The target is bacterial ribosome-binding factor A, a protein that helps the small ribosomal subunit mature. The site spans a helix, a neighbouring strand region and a loop, with nonpolar patches bordered by charged residues. Every structure here, and every verdict on binding, is computed rather than measured.

Target sequence: MASRRSERVSGLLLETVAAILLREVKDPRVRGVILTAASISPDLGDARIFFRTLGSAERQPNRAEVEAGLKSAGPYIRRQIAGRLQLRRIPQLRFVYDTSIDQANHMESLLQQARTKAAAPTPSASQENKPPCPK

The starting binder, an 88-residue minibinder: HIDRFARRFRRMRRIFRRNPNNLRDFRRELRDLMEEFIRDLREEGLEEEAEEAEALLEELRNGDRYSVEDIYLMFRQFFLAFLAEERQ

Co-folded model of the target and the binder:
Amino acid sequence: MASRRSERVSGLLLETVAAILLREVKDPRVRGVILTAASISPDLGDARIFFRTLGSAERQPNRAEVEAGLKSAGPYIRRQIAGRLQLRRIPQLRFVYDTSIDQANHMESLLQQARTKAAAPTPSASQENKPPCPK
Amino acid sequence: HIDRFARRFRRMRRIFRRNPNNLRDFRRELRDLMEEFIRDLREEGLEEEAEEAEALLEELRNGDRYSVEDIYLMFRQFFLAFLAEERQ
């Protein structure tokens, strides 16, 4: 159920996993991992944690090694979630590589669509779409 | 207080999505947000956190290793981690 509760739990997961990765996981394979979004199943049984790596495609680390590092850290991360969050059920974690900005924007678009169900207003006063000022 | 930063992150995401080629506005908004957050961290006596955030701000101002979007994501992750730590 894509409710306020589901959004709150997803946000708590994202925050908590980000802190664990930033401060506690020392595996060099996950250095430079950036979390882009989290989603959780309605029964709290499964969570997807979306991620990407920093830098240009030419300088990115080996993705297979990053995924192996995240999989290796998964049990530790899950244990820390259990101790820090008051959830009825601790989800199984799946780390999913964000293959495009569209996946990160998709999560943000869902949140934005909940607020802006009417078509997003065209910025009429913005620099580029503003009616021309006479001059 | 924390809600203020969350709203500004959402606004910045909207700005970038609508005008991805207008990086000047996005960079300015990100800089202002980071400066304000660093100030708040120092006022709370959180000097190590402030120094970490300052390093990202220096990358935004003077670096060329990361895109503005990457710096935004790095700062967002730092903020997310901070929120989790504040709950503890």

The binder lays its fourth helix across the site. Its Leu73, Gln77 and Leu80 meet a patch formed by the target's Leu14, Ala18 and Ile34, with salt bridges to the target's Glu15, Arg23 and Arg52 around it. All mutations are in the binder. Each design is made from the running best and compared with it, beginning with the starting binder.

Q: Arg17, in the first helix, has no lasting contact, while Arg76, in the fourth, hydrogen-bonds to the backbone of the target's Thr36. What does Arg17Pro + Arg76Glu do?

A: It is predicted to diminish binding greatly, and the binder can no longer be placed reliably. Proline may disrupt the helix, and glutamate cannot donate arginine's hydrogen bond, but their effects cannot be separated.

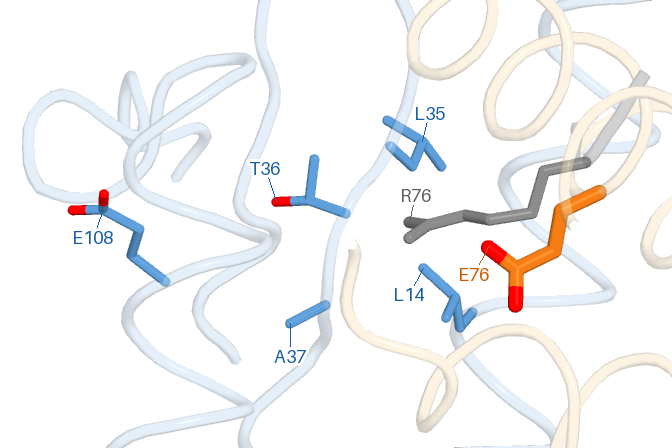
Arg76Glu near the target's Leu35 and Thr36, with the old side chain gray, the new one orange and target residues blue. In every panel, a dashed line is a polar contact in that particular model; the description keeps to bonds found in a majority of the models.

Q: What if Arg76His alone alters that link to the target's Thr36 backbone?

A: Computed binding is about unchanged. The hydrogen bond disappears and the binder shifts, its Leu80 reaching the target's Ala18 as its Tyr66 leaves the target's Leu54. The bond appears dispensable.

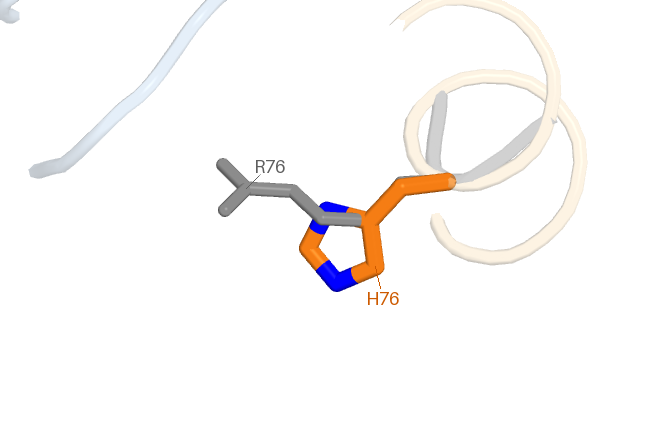
Arg76His, with no target residue close enough to draw.

Q: Arg87, at the end of the fourth helix, rests against the target's Leu12 and forms a salt bridge with its Glu15. How does Arg87Ala fare?

A: The modelled interface deteriorates. Alanine keeps neither contact, suggesting that arginine's reach and positive charge help secure this end of the helix.

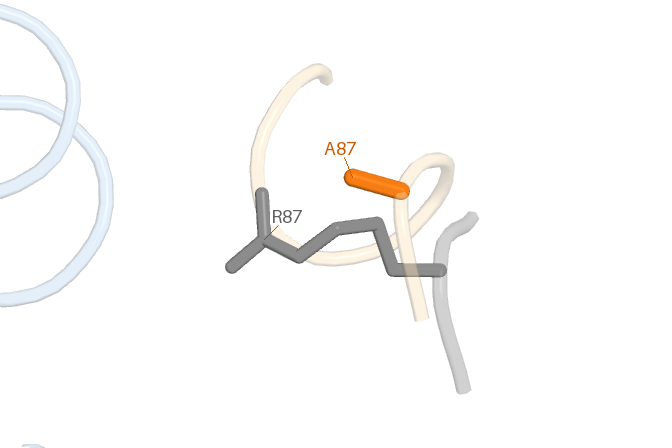
Arg87Ala, with no target residue near enough to show.

Q: Leu80 lies against the target's Leu14 and Glu15, and the terminal Gln88 grazes the target's Arg84. What follows from Leu80Ser + Gln88Leu?

A: Computed binding goes down sharply. Leu88 settles against the target's Arg84, but Ser80 holds nothing, and the binder's Leu83 and Arg87 lose packing contacts. New contacts from the first helix do not compensate. Removing a central nonpolar side chain is the likelier cause, though it is not isolated.

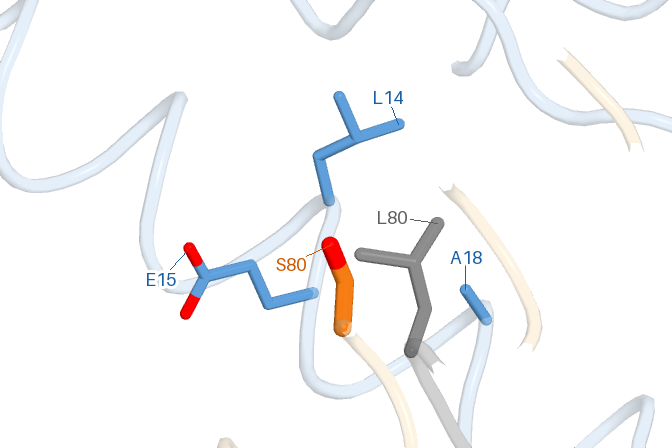
Leu80Ser beside the target's Leu14, Glu15 and Ala18.

Q: Arg17 has no regular partner, and Ala84, in the fourth helix, sits against the target's Glu15. What about Arg17Tyr + Ala84Phe?

A: The pair is predicted to diminish binding greatly. Yet Tyr17 reaches the target's Ala104, and Phe84 touches its Glu15, Thr16, Ala19 and Arg84. More contact need not mean a better fit: the ring may be too bulky where alanine let the helices lie close, although Tyr17 could also be responsible.

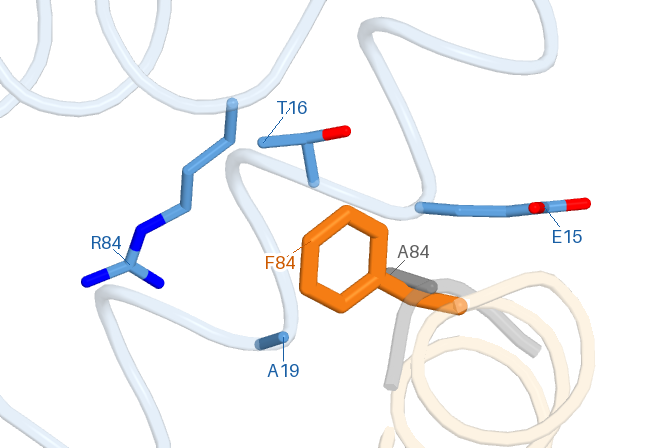
Ala84Phe among the target's Glu15, Thr16, Ala19 and Arg84.

Q: Glu52, in the third helix, forms a salt bridge with the target's Arg23, as Arg87 does with the target's Glu15. What comes of Glu52Met + Arg87Glu?

A: Computed binding goes down. Met52 finds the target's Leu22, but both salt bridges are gone, and Glu87 sits near the like-charged Glu15 of the target. Given the result with Arg87Ala, losing that arginine could be enough to explain it.

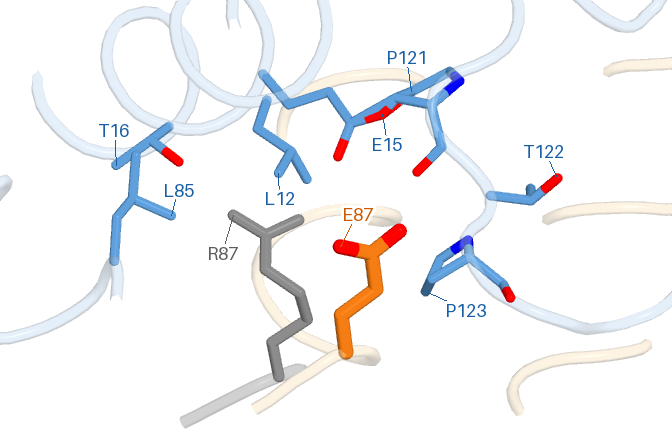
Arg87Glu near the target's Leu12, Glu15 and Thr16.

Q: Asn21, in the loop after the first helix, has no stable hold on the target. Does Asn21Arg matter?

A: The modelled interface stays much the same. Arginine only brushes the target's Leu111, probably too lightly to help.

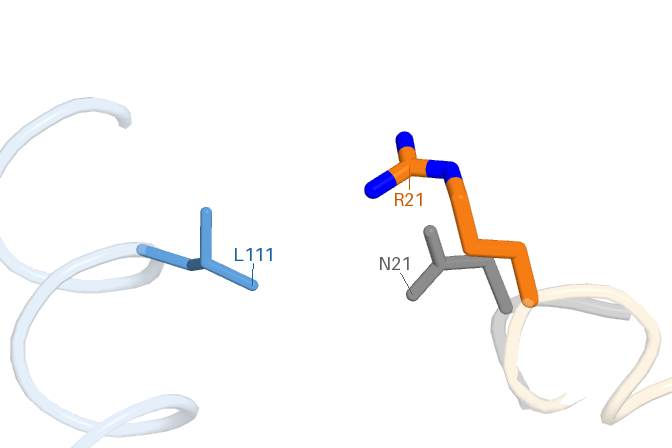
Arg21 from the Asn21Arg mutation, beside the target's Leu111.

Q: Glu69, early in the fourth helix, makes no persistent contact. What happens with Glu69Phe?

A: This mutation is predicted to diminish binding. The ring finds no partner, and the binder's Tyr66 loses the target's Leu54 as the binder moves. A large nonpolar group may suit this spot near the target's Arg52 poorly, but the contacts give no firm explanation.

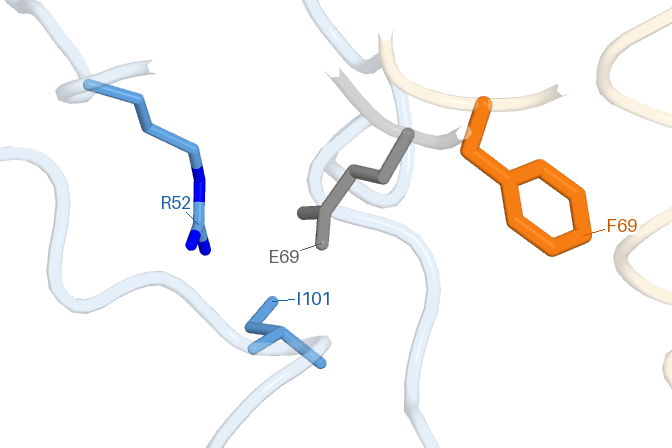
Glu69Phe with the target's Arg52 and Ile101.

Q: The loop residue Asn22 is free of the target, while Glu52 pairs with the target's Arg23. What is the effect of Asn22His + Glu52Arg?

A: The modelled interface deteriorates. His22 remains free, and the binder's new arginine lies near the target's Arg23. Trading attraction for repulsion is the likely cause, though position 52 has not been changed alone.

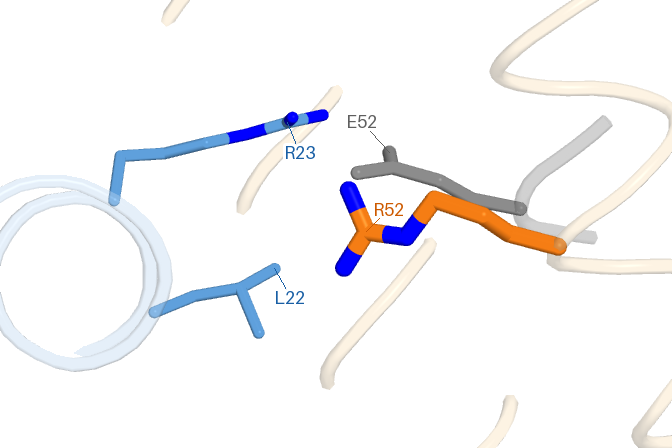
Glu52Arg facing the target's Leu22 and Arg23.

Q: Neither Arg10 in the first helix nor Asp25 in the second engages the target. How does Arg10His + Asp25Thr compare?

A: Computed binding holds level. The replacements also make no lasting contact, which probably explains the tolerance.

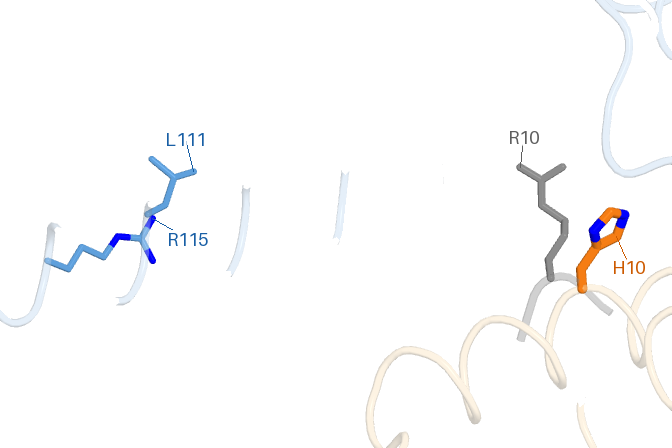
Arg10His with the target's Leu111 and Arg115.

Q: Gln77, midway along the fourth helix, touches the target's Ala18 and Ile34 and hydrogen-bonds to the backbone of its Val33 and Leu35. What does Gln77Met bring?

A: It is predicted to boost binding, and the design becomes the running best. Methionine gives up the hydrogen bonds but nestles among the target's Ala18, Leu21, Ile34 and Leu35, while the binder's Leu80 also reaches Ala18. A flexible nonpolar side chain seems to fill this greasy pocket better than an amide.

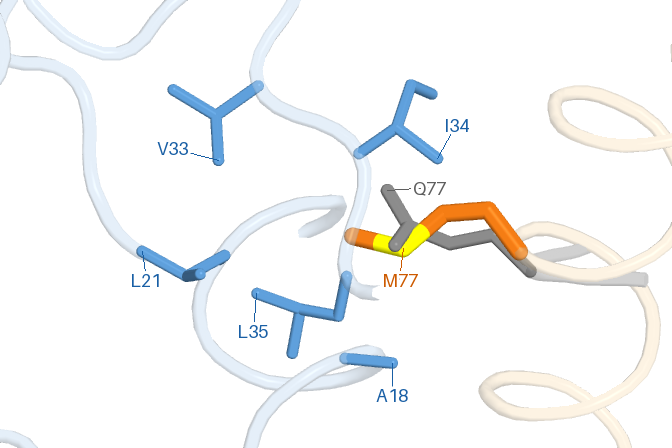
Gln77Met among the target's Ala18, Leu21, Val33, Ile34 and Leu35.

Q: In the new running best, Glu69 forms a salt bridge with the target's Arg52, and Arg27 in the second helix has no partner. What does Arg27Asp + Glu69Arg do?

A: Little changes in computed binding. Asp27 stays unengaged, while Arg69 hydrogen-bonds to the target's Asn105 and pairs with its Glu108. One salt bridge apparently substitutes for another.

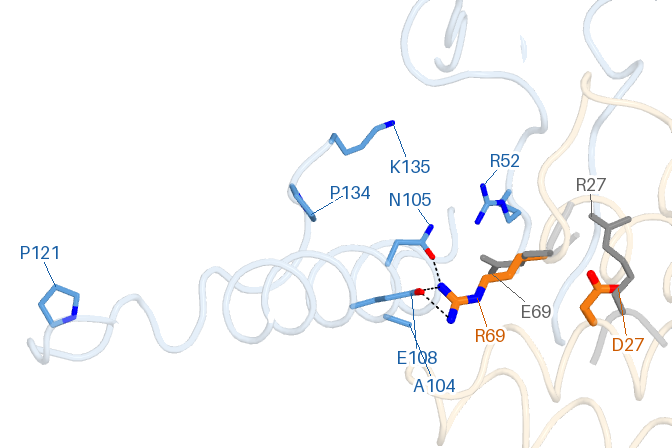
Arg27Asp + Glu69Arg, with the target's Arg52, Asn105 and Glu108.

Q: The loop residue Pro20 keeps no contact, and Met77 occupies the pocket lined by the target's Ala18, Leu21, Ile34 and Leu35. How does Pro20Ile + Met77Gln fare?

A: The modelled interface deteriorates badly. Ile20 touches nothing consistently. Glutamine recovers its backbone hydrogen bonds but loses the target's Leu21, and the binder's Leu80 leaves the target's Ala18. This fits the inferred preference for methionine, though Ile20 may contribute.

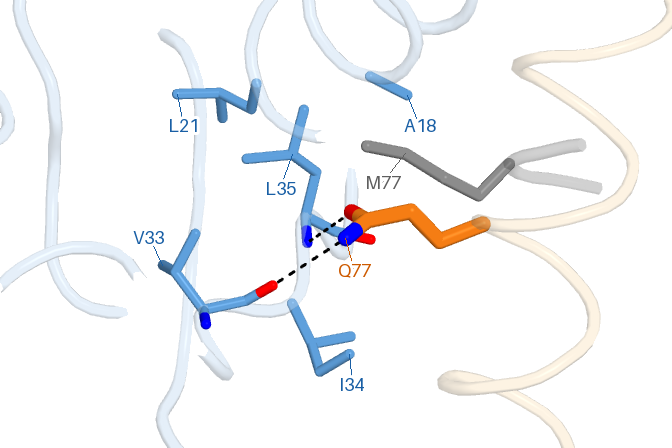
Met77Gln with the target's Ala18, Leu21, Val33, Ile34 and Leu35.

Q: Glu49 in the third helix and Glu86 in the fourth both lack a regular target partner. What results from Glu49His + Glu86Met?

A: Computed binding goes up, and this design becomes the running best. His49 just grazes the target's Arg23, and Met86 has no lasting contact. The binder resettles so that its Ser67 and Asp70 hydrogen-bond to the target's Ser56. The gain may be indirect, and neither mutation can be credited alone.

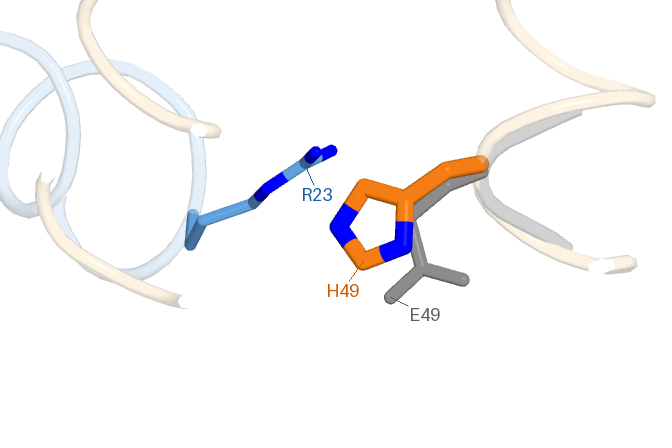
Glu49His beside the target's Arg23.

Q: Asp3, at the start of the first helix, does not engage the target. What about Asp3Arg?

A: No real change in binding is predicted. Arginine finds no partner either, so the charge here seems unimportant.

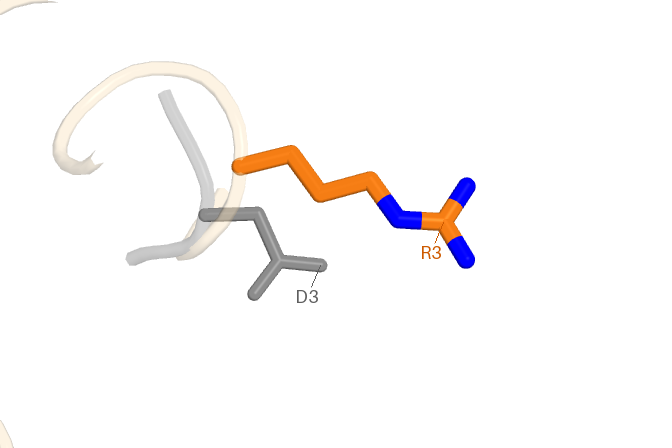
Asp3Arg, with no target residue within drawing range.

Q: Phe16, in the first helix, has lost its original contact with the target's Ile101. Arg76 now rests against the target's Thr36 and hydrogen-bonds to the backbone there and at Leu35. What does Phe16Leu + Arg76His do?

A: The modelled interface is about as good as before. Leu16 makes no contact, and His76 keeps only the bond to the target's Leu35. Again the link to Thr36 appears expendable.

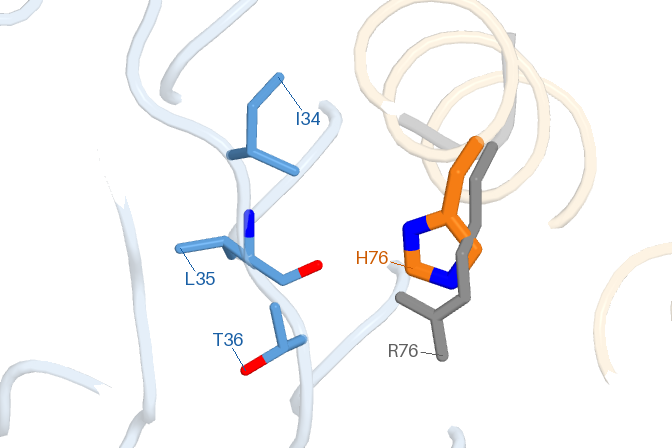
Arg76His beside the target's Ile34, Leu35 and Thr36.

Q: Ala55, in the third helix, has no steady partner on the target. Does Ala55Arg make a difference?

A: Computed binding barely moves. Even the longer side chain forms no lasting contact, suggesting that this position lies outside the interface.

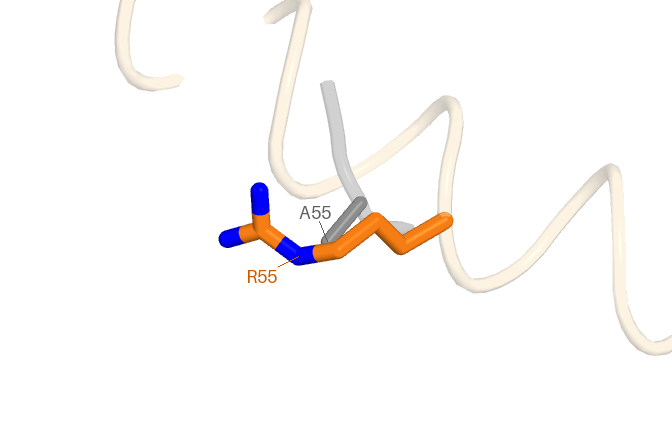
Ala55Arg, with no target residue close enough to appear.

Q: Phe16 and Pro20 both lack lasting target contacts. What follows from Phe16Leu + Pro20Ile?

A: Predicted binding stays about the same. Leu16 remains free, Ile20 skims the target's Glu108, and the binder's Ser67 loses its bond to the target's Ser56. Tolerance of Ile20 here suggests that Met77Gln drove the earlier decline, and the Ser67 bond seems optional.

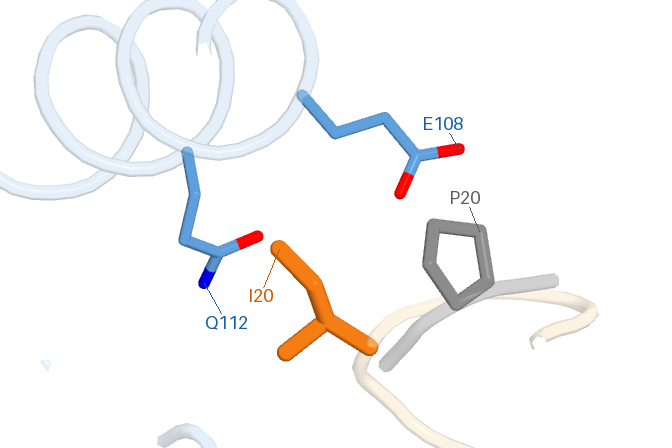
Pro20Ile near the target's Glu108 and Gln112.

Q: The loop residue Asn21 now lightly touches the target's Glu108. How does Asn21Tyr compare?

A: The modelled interface is essentially no better or worse. Tyrosine makes no stable contact, and the binder's Arg87 gains a hydrogen bond to the target's Thr16 without evident benefit. As with arginine here, the position seems too peripheral to matter.

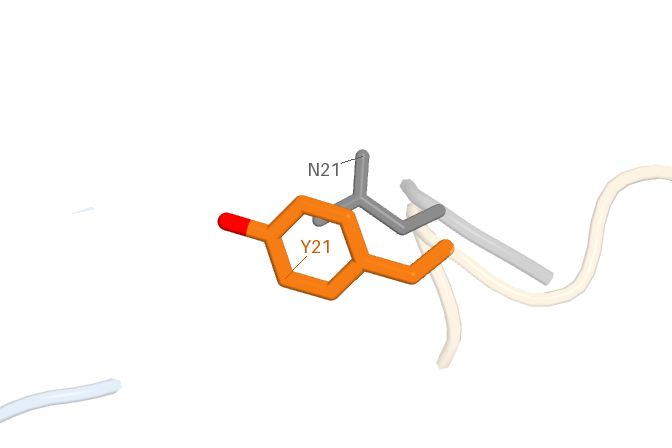
Asn21Tyr, with no target residue near enough to draw.

The overall best design carries Glu49His + Gln77Met + Glu86Met. It is predicted to bind better than the starting binder, with a confidently modelled interface.

Its sequence: HIDRFARRFRRMRRIFRRNPNNLRDFRRELRDLMEEFIRDLREEGLEEHAEEAEALLEELRNGDRYSVEDIYLMFRMFFLAFLAEMRQ

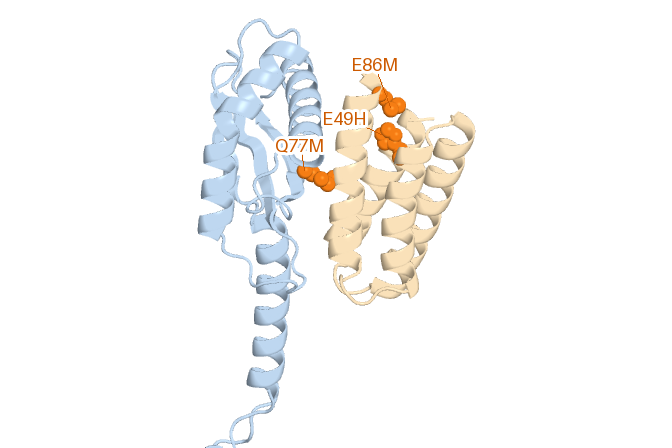
The whole final complex, with the target pale blue, the binder pale orange and the side chains that differ from the start as orange spheres.

The predictions favor a binder helix that presents nonpolar side chains to the target's Leu14, Ala18, Leu21, Ile34 and Leu35. The clearest preference is methionine over glutamine at binder position 77, even at the cost of backbone hydrogen bonds. Leu80 belongs beside it, and a small Ala84 looks safest, although both were changed only alongside other mutations. The binder's Leu73 and Met74 extend the packing to the target's Ile34 and Leu54, and its Asp70 hydrogen-bonds to the target's Gly55 and Ser56, but these were never varied.

Around that core, the predictions favor complementary charges: Arg87 opposite the target's Glu15 and, less certainly, Glu52 opposite the target's Arg23, which the binder's Glu85 also engages. Binder position 69 accepts glutamate or arginine, each finding a partner, and position 76 accepts arginine or histidine. His49 and Met86 are favored as a pair, for reasons the contacts leave unclear.

The changes to avoid, on these predictions, are like charges facing the target's Glu15 or Arg23, alanine at binder position 87 and phenylalanine at 69. A small polar residue at 80, a bulky ring at 84 and proline within the first helix are also suspect, though each was tried only as part of a pair.